Mutating an antibody Fv against a PqqD family protein

The target is a PqqD family protein from the Terrabacteria group, or possibly one domain of it.

Target sequence: MKIKEGFLLRKMDGMGVVAPVGKASERFNGMATLNETGILLWETMQRETSRQGLIQALLAAYEVSEERAAQDVDAFLHKAREAGLVEE

The site consists mostly of strands and loops, where hydrophobic side chains, several of them methionines, lie alongside an arginine and an aspartate. The binder is an antibody Fv.

Starting design: VH: EVQLVESGGGLVQPGGSLRLSCAASGFTLSSYAMSWVRQAPGKGPEWVANIGRNSSDKHYVDSVKGRFTISRDNAKNSLYLQMNSLRAEDTAVYYCARIDVEISAFGYWGQGTLVTVSS VL: DIQMTQSPSSLSASVGDRVTVTCRASEFVYIFLNWYQQKPGKAPKVLIYAASNLQSGVPSRFSGSGSGTDFTLTISSLQPEDFATYYCQQGWTDAFTFGQGTKLEIK

Backbone model:
């Protein structure tokens, strides 16, 4: 799974702003924000990856339990899928 | 209610210094990046400086770099602009502005404080 | 720096008119373009963000469009309180550059 094409991440003050670009701007209105964890997961999902790959990315970058990393990944994927941003 | 109140403006000679203050209320200053924006008489706004929630993340317009320093004291809910080596072209109303990342815009502005640099 | 050029610099119009103001960026800013209204003696206030989204409390007669480098602000039916100066501002870079403004005056 990966993030669909047509979205740009802009980082500002440790937060991410996701905006549609090109044809995606015709389907999506407004912008979304990401925290530091969300930025890392978004960037990791720019290439084909798995749920476990995302968990490992968090474990490599932060001092968190595997259980907490899995919860954060699942919450991120749920929101990204609801917004139609994920290519399975 | 969000309020931003600037102070410290006044008349100063070229080469002089001023320190502007911005008192914030109605929100937690430490949760927001902040900015100074100036507007010369009869001109449009000009961005001057930004400071992130982490005070080490500072950015300046080229014309003030090395002369102006933006700073914040989150415990006092206050933003500052130290202006050194002032020039006539620095004459403007100076606004304190909150950066609202979710709209990538200056969502709230103070009333401004006038700085006049003249012999 | 990204230069923002507004057109026209000033405009005379009557209550009830449809008015259009344009803004051109010297570089691609995607949808990171905001519109502000400023009345004499007041700070600017944001009307439209991300090219086309109305800020809370802004009347629906205001609309924005465009992406990339060319952007438009439209007031569909001008009201007496709309006589002001309008500024575009790019939010793509940390430099947050403003246009020079469009002054809207009563005819």
């Amino acid at each position: 799974m990966k993030i669909k094409e047509g979205f740009l991440l802009r980082k500002m003050d440790g937060m991410g702003v996701v905006a549609p670009v090109g044809k995606a701007s015709e389907r999506f209105n407004g912008m979304a924000t990401l925290n530091e964890t969300g930025i890392l997961l978004w960037e990791t999902m720019q290439r084909e990856t798995s749920r476990q790959g995302l968990i490992q990315a968090l474990l490599a970058a932060y001092e968190v339990s595997e259980e907490r990393a899995a919860q954060d990944v699942d919450a991120f994927l749920h929101k990204a899928r609801e917004a139609g941003l994920v290519e399975e | 209610e969000v309020q931003l109140v600037e102070s410290g403006g006044g008349l100063v000679q070229p080469g002089g210094s001023l320190r502007l203050s911005c008192a914030a209320s109605g929100f937690t200053l430490s949760s927001y990046a902040m900015s100074w924006v100036r507007q010369a008489p009869g001109k449009g706004p000009e961005w001057v400086a930004n400071i992130g929630r982490n005070s080490s993340d500072k950015h300046y317009v080229d014309s003030v770099k090395g002369r102006f320093t933006i700073s914040r004291d989150n415990a006092k809910n206050s933003l500052y602009l130290q202006m050194n080596s002032l020039r006539a072209e620095d004459t403007a109303v100076y606004y304190c502005a909150r950066i609202d990342v979710e709209i990538s815009a200056f969502g709230y502005w103070g009333q401004g404080t006038l700085v006049t640099v003249s012999s | 720096d990204i230069q923002m050029t507004q057109s026209p610099s000033s405009l005379s119009a009557s209550v009830g008119d449809r008015v259009t103001v344009t803004c051109r960026a010297s570089e691609f800013v995607y949808i990171f373009l905001n519109w502000y209204q400023q009345k004499p003696g007041k700070a600017p206030k944001v009307l439209i963000y991300a090219a086309s989204n109305l800020q809370s409390g802004v009347p629906s007669r205001f609309s924005g469009s465009g992406s990339g480098t060319d952007f438009t602000l439209t007031i569909s039916s001008l009201q007496p309180e709309d006589f002001a100066t309008y500024y575009c501002q790019q939010g793509w870079t940390d430099a947050f550059t403003f246009g020079q403004g469009t002054k809207l005056e009563i005819k």

Binder residues are marked heavy or light and numbered sequentially along each chain. Nothing was measured in an assay: all structures and effects on binding are a model's predictions. Each round mutates the reference, the best design so far, beginning with the starting design.

Round 1. Problem: In CDR-L1, light Tyr30 rests on target Leu8 and Val21, and light Ile31 on target Ala19 and Pro20. What follows from light p.Tyr30Asp with light p.Ile31Val? Solution: The variant is a poorer predicted binder. The aspartate keeps the tyrosine's partners, but the valine only grazes target Ala19, Pro20 and Ser25. Weaker packing or a charge beside hydrophobic residues could be responsible.

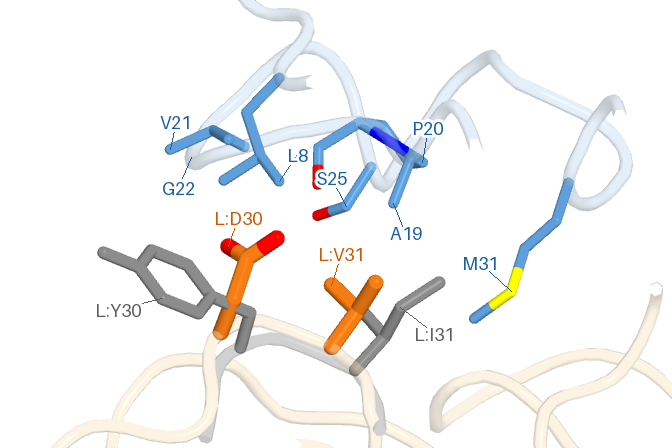
Light p.Tyr30Asp and p.Ile31Val near target Leu8, Ala19, Pro20 and Val21, with old side chains gray, new ones orange and target residues blue. Throughout, dashed lines are the polar contacts of just the one model drawn; only those that persist from model to model count as bonds in the text.

Round 2. Problem: Heavy Asn54 has no stable target contact, while light Phe32 lies against target Arg10, Val17, Ala19 and Met31. How does heavy p.Asn54Arg with light p.Phe32His fare? Solution: It comes out far behind in the prediction, and the binder cannot be placed reliably. A polar histidine may suit that largely hydrophobic patch badly, though the arginine could also contribute.

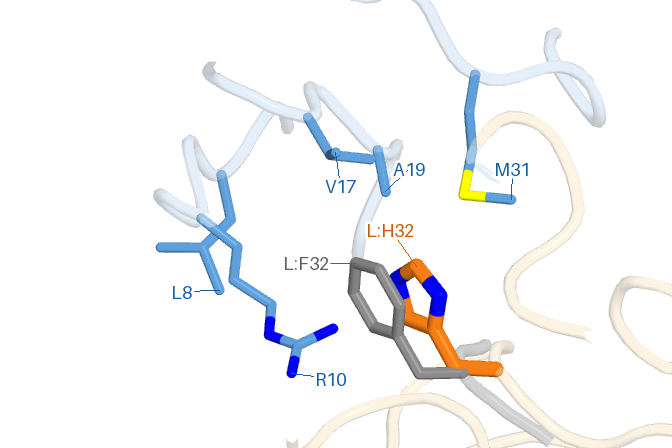
Light p.Phe32His with target Leu8, Arg10, Val17, Ala19 and Met31.

Round 3. Problem: Light Thr93, in CDR-L3, hydrogen-bonds through its backbone to target Arg10. What does light p.Thr93Tyr do? Solution: It gives a far poorer predicted binder, with no dependable bound structure. Even a backbone contact can depend on the side chain, and the bulky ring may disturb the loop that holds the target arginine.

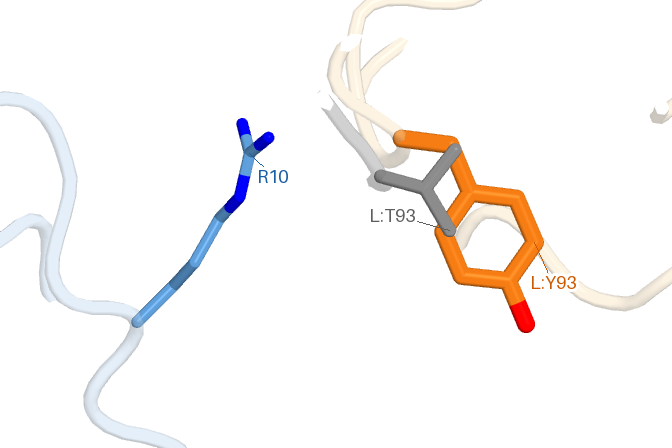
Light p.Thr93Tyr beside target Arg10.

Round 4. Problem: Heavy Gly52, in CDR-H2, only brushes target Asp13. What is the effect of heavy p.Gly52Phe? Solution: The variant comes out ahead in the prediction and becomes the reference. The ring packs against target Met12 and Asp13, probably filling space that glycine leaves empty. Heavy Asp57 also no longer sits close to target Asp13, which may ease repulsion between their negative charges.

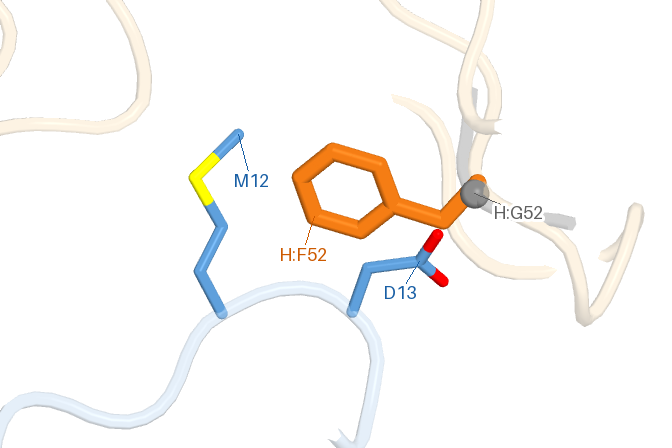
Heavy p.Gly52Phe with target Met12 and Asp13.

Round 5. Problem: Light Tyr30 covers target Leu8 and Val21. How does light p.Tyr30Arg compare? Solution: It is a poorer predicted binder. The arginine retains only target Leu8. Elsewhere, light Phe32 gains target Leu8 and light Tyr49 gains target Met31, but heavy Phe52 loses target Met12 and light Ile31 loses target Ala19 and Pro20. Taken with round 1, this suggests that the patch prefers an uncharged ring to either charge.

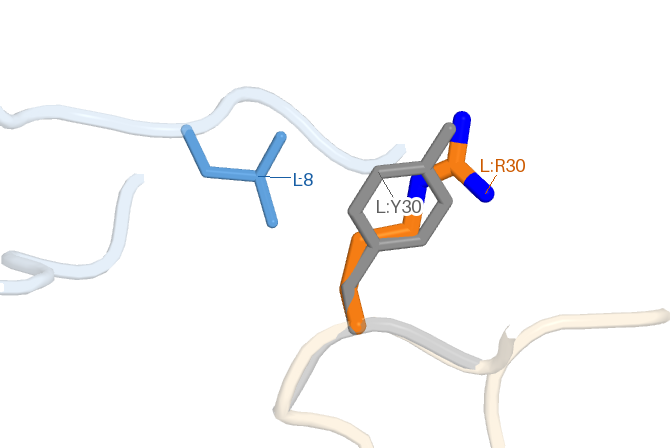
Light p.Tyr30Arg near target Leu8, with the old binder superimposed on the new pose.

Round 6. Problem: Heavy Arg53 forms a salt bridge and hydrogen bonds with target Asp13 and leans on target Met15. The backbone of light Gly91 hydrogen-bonds to target Arg10. What happens with heavy p.Arg53Tyr and light p.Gly91Gln? Solution: The pair falls far behind in the prediction, leaving the binding pose uncertain. Tyrosine cannot form the salt bridge, and glutamine may crowd CDR-L3; either or both could explain the drop.

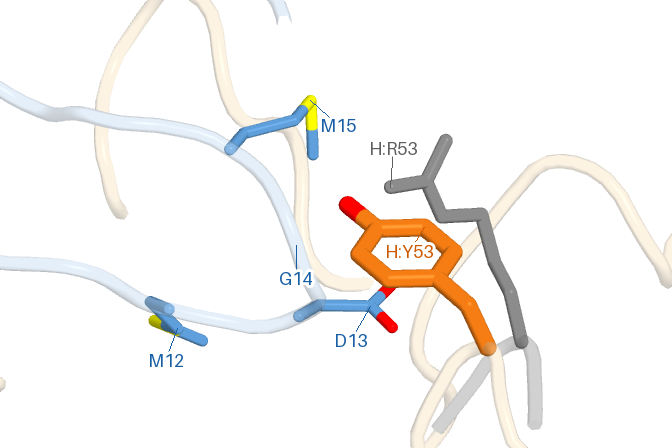
Heavy p.Arg53Tyr near target Met12, Asp13, Gly14 and Met15, with the variant superimposed on the earlier design's pose.

Round 7. Problem: Light Trp92 packs against target Leu8 and Arg10, and its backbone hydrogen-bonds to the latter. Where does light p.Trp92Leu land? Solution: It is a better predicted binder and is carried forward. Leucine keeps the backbone bond but gives up the packing, so the contacts do not explain the gain. Perhaps the loop accommodates a smaller side chain more easily.

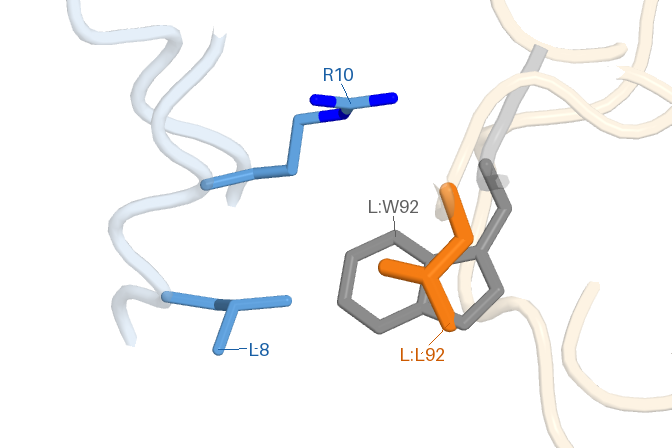
Light p.Trp92Leu with target Leu8 and Arg10.

Round 8. Problem: Heavy Tyr32, in CDR-H1, scarcely reaches target Asp13. What comes of heavy p.Tyr32Phe? Solution: The prediction is about level, and the reference stays. Phenylalanine makes the same marginal contact, while light Ile31 loses a contact with target Met31. The hydroxyl appears to contribute little.

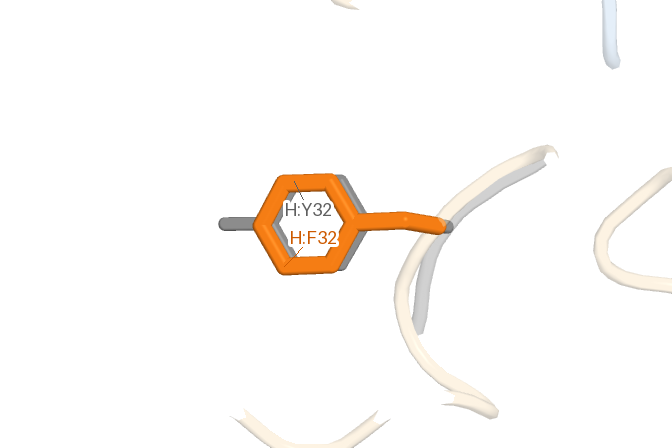
Heavy p.Tyr32Phe, with no target residue near enough to be drawn.

Round 9. Problem: Heavy Phe52 sits against target Met12 and Asp13, and light Asn53, in CDR-L2, skims target Asn29 and Gly30. How does heavy p.Phe52Val with light p.Asn53Ser perform? Solution: The result is a far poorer predicted binder. Valine keeps target Asp13 but misses Met12, and serine just brushes target Gly30. Lost methionine packing is a plausible cause, although this round alone cannot separate the mutations.

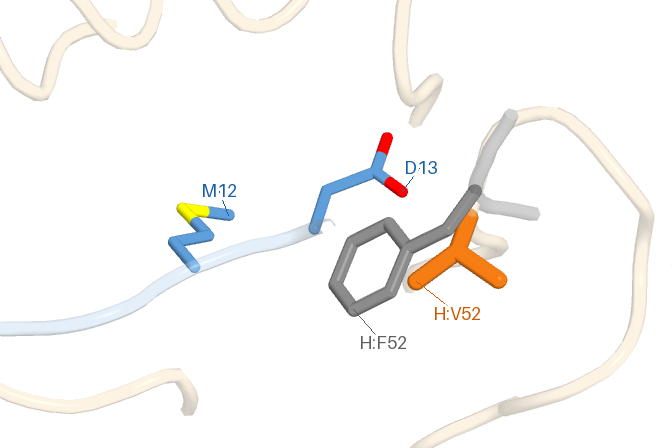
Heavy p.Phe52Val with target Met12 and Asp13.

Round 10. Problem: Light Phe32 contacts target Arg10, Val17, Ala19 and Met31. What does adding a hydroxyl through light p.Phe32Tyr do? Solution: The variant comes out behind in the prediction. Tyrosine keeps those partners, adds target Leu8 and hydrogen-bonds to the backbone of target Val17, while light Ile31 loses target Met31. Stripping water from the hydroxyl may cost more than the new bond returns, consistent with the result for polar histidine in round 2.

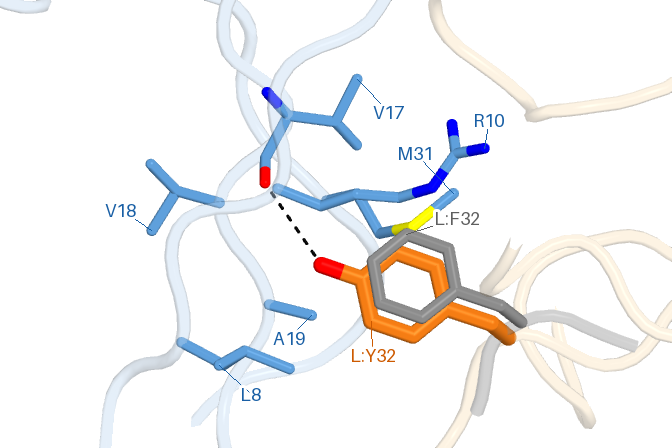
Light p.Phe32Tyr among target Leu8, Arg10, Val17, Ala19 and Met31.

Round 11. Problem: Heavy Arg53 pairs its charge with target Asp13 and packs against both that residue and target Met15. What results from heavy p.Arg53Ser? Solution: This is a poorer predicted binder. Serine still hydrogen-bonds to target Asp13, but the salt bridge and packing disappear. Hydrogen bonding alone seems unable to replace arginine's charge and reach.

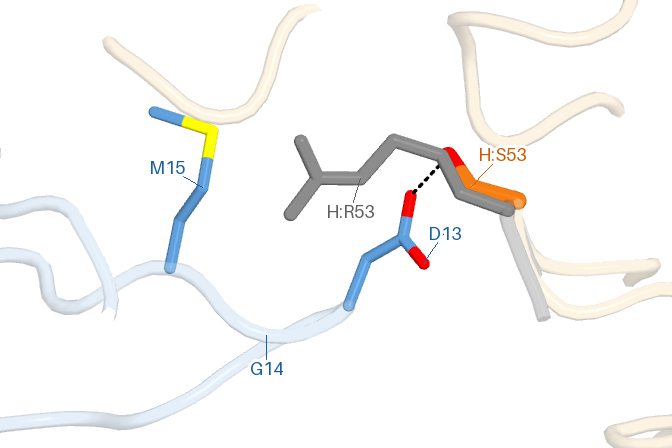
Heavy p.Arg53Ser with target Asp13, Gly14 and Met15.

Round 12. Problem: Light Asn53 makes glancing contact with target Asn29 and Gly30. How does light p.Asn53Ser fare alone? Solution: Predicted binding is about unchanged, and the reference is kept. Serine only grazes target Gly30. Since this mutation is tolerated in the same background, the large loss in round 9 most likely comes from heavy p.Phe52Val.

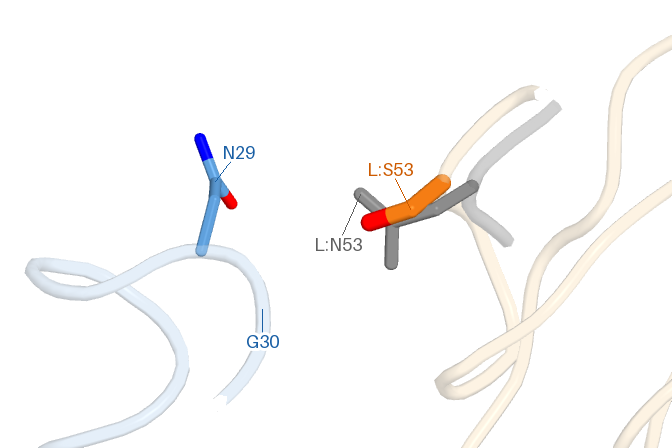
Light p.Asn53Ser beside target Asn29 and Gly30.

Round 13. Problem: Heavy Ser104, in CDR-H3, hardly reaches target Arg10 and Val17, while light Phe32 covers both, along with target Ala19 and Met31. What follows from heavy p.Ser104Leu with light p.Phe32Ile? Solution: The pair comes out ahead in the prediction, and both mutations enter the reference. The leucine packs against target Arg10, Met12 and Val17, and the new isoleucine keeps target Arg10 and Ala19. Light Ile31 loses target Ala19 and Met31. The heavy chain may be taking over space that the ring vacates, keeping the patch hydrophobic, but neither mutation can be credited alone.

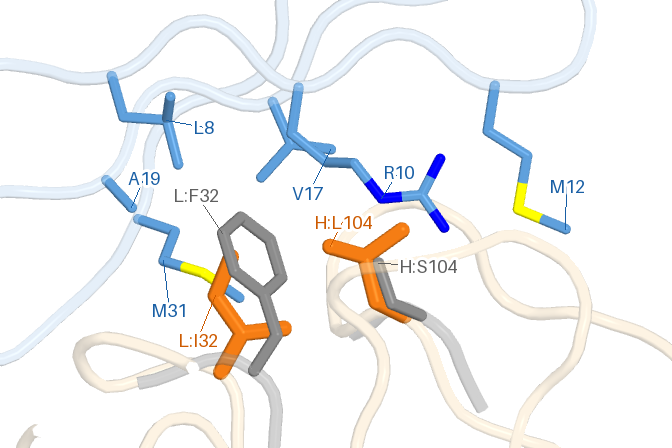
Light p.Phe32Ile and heavy p.Ser104Leu with target Arg10, Met12, Val17, Ala19 and Met31.

Round 14. Problem: Heavy Phe52 touches target Met12 and the acidic Asp13. What does heavy p.Phe52Arg bring? Solution: It yields a far poorer predicted binder. Arginine reaches both residues but forms no salt bridge. Heavy Ala33 loses target Asp13, and heavy Leu104 and light Asp94 both lose target Met12. The charge probably unsettles packing around the methionine; alongside glycine and valine, this suggests that the position needs both bulk and hydrophobicity.

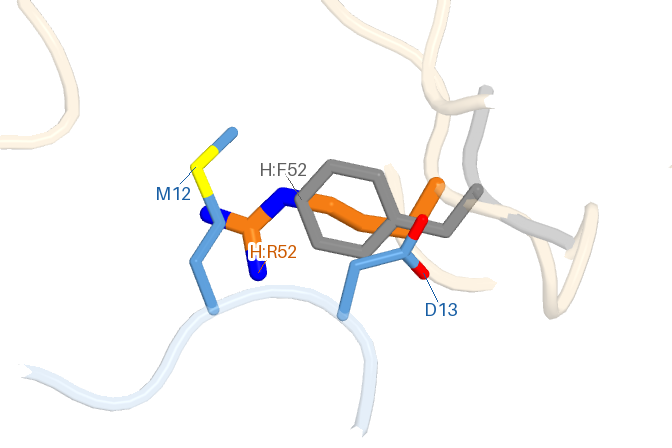
Heavy p.Phe52Arg with target Met12 and Asp13.

Round 15. Problem: Heavy Tyr32 lightly touches target Asp13, and the backbone of light Leu92 hydrogen-bonds to target Arg10. How does heavy p.Tyr32Val with light p.Leu92Ile compare? Solution: It comes out about even in the prediction, so neither mutation is kept. Valine remains a marginal contact and isoleucine preserves the backbone bond, which probably explains the tie.

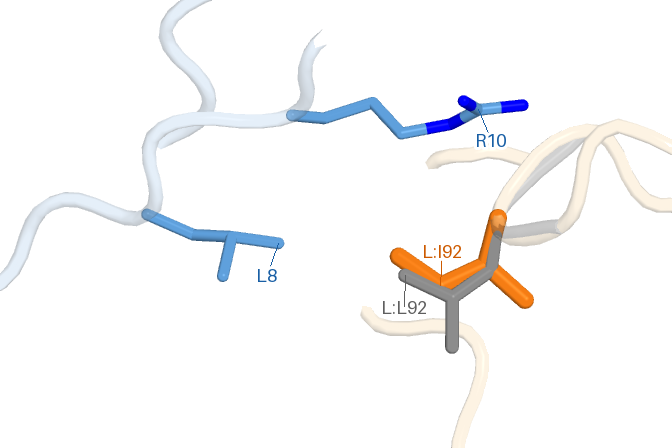
Light p.Leu92Ile with target Leu8 and Arg10.

The best design is the reference from round 13, carrying heavy p.Gly52Phe and p.Ser104Leu with light p.Phe32Ile and p.Trp92Leu. It is a far better predicted binder than the starting design, and its interface is modelled with confidence.

Final design: VH: EVQLVESGGGLVQPGGSLRLSCAASGFTLSSYAMSWVRQAPGKGPEWVANIFRNSSDKHYVDSVKGRFTISRDNAKNSLYLQMNSLRAEDTAVYYCARIDVEILAFGYWGQGTLVTVSS VL: DIQMTQSPSSLSASVGDRVTVTCRASEFVYIILNWYQQKPGKAPKVLIYAASNLQSGVPSRFSGSGSGTDFTLTISSLQPEDFATYYCQQGLTDAFTFGQGTKLEIK

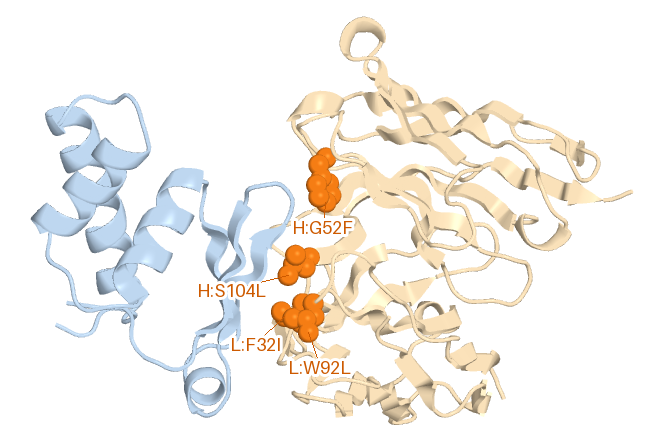
The whole final complex, with the target pale blue, the binder pale orange and side chains that differ from the start as orange spheres.

The predictions favor a binder that surrounds target Met12 with hydrophobic side chains: an aromatic ring at heavy 52, supported by heavy Ile99, Val101 and Leu104 and light Phe96. Heavy Leu104 and light Ile32 are favored as an aliphatic pair over target Arg10, Val17 and Ala19, and light Tyr30 suits target Leu8 and Val21.

They also favor matched charges on either side of that methionine. Heavy Arg53 meets target Asp13, while light Asp94 and the backbone of light 91 to 93 hold target Arg10. Within that loop, a medium aliphatic side chain at light 92 is preferred to tryptophan. Heavy 32 and light 53 tolerate the replacements tried. The predictions argue against a small or charged residue at heavy 52, loss of the arginine at heavy 53, charge at light 30, polar groups at light 32, and added bulk at light 93 and possibly light 91.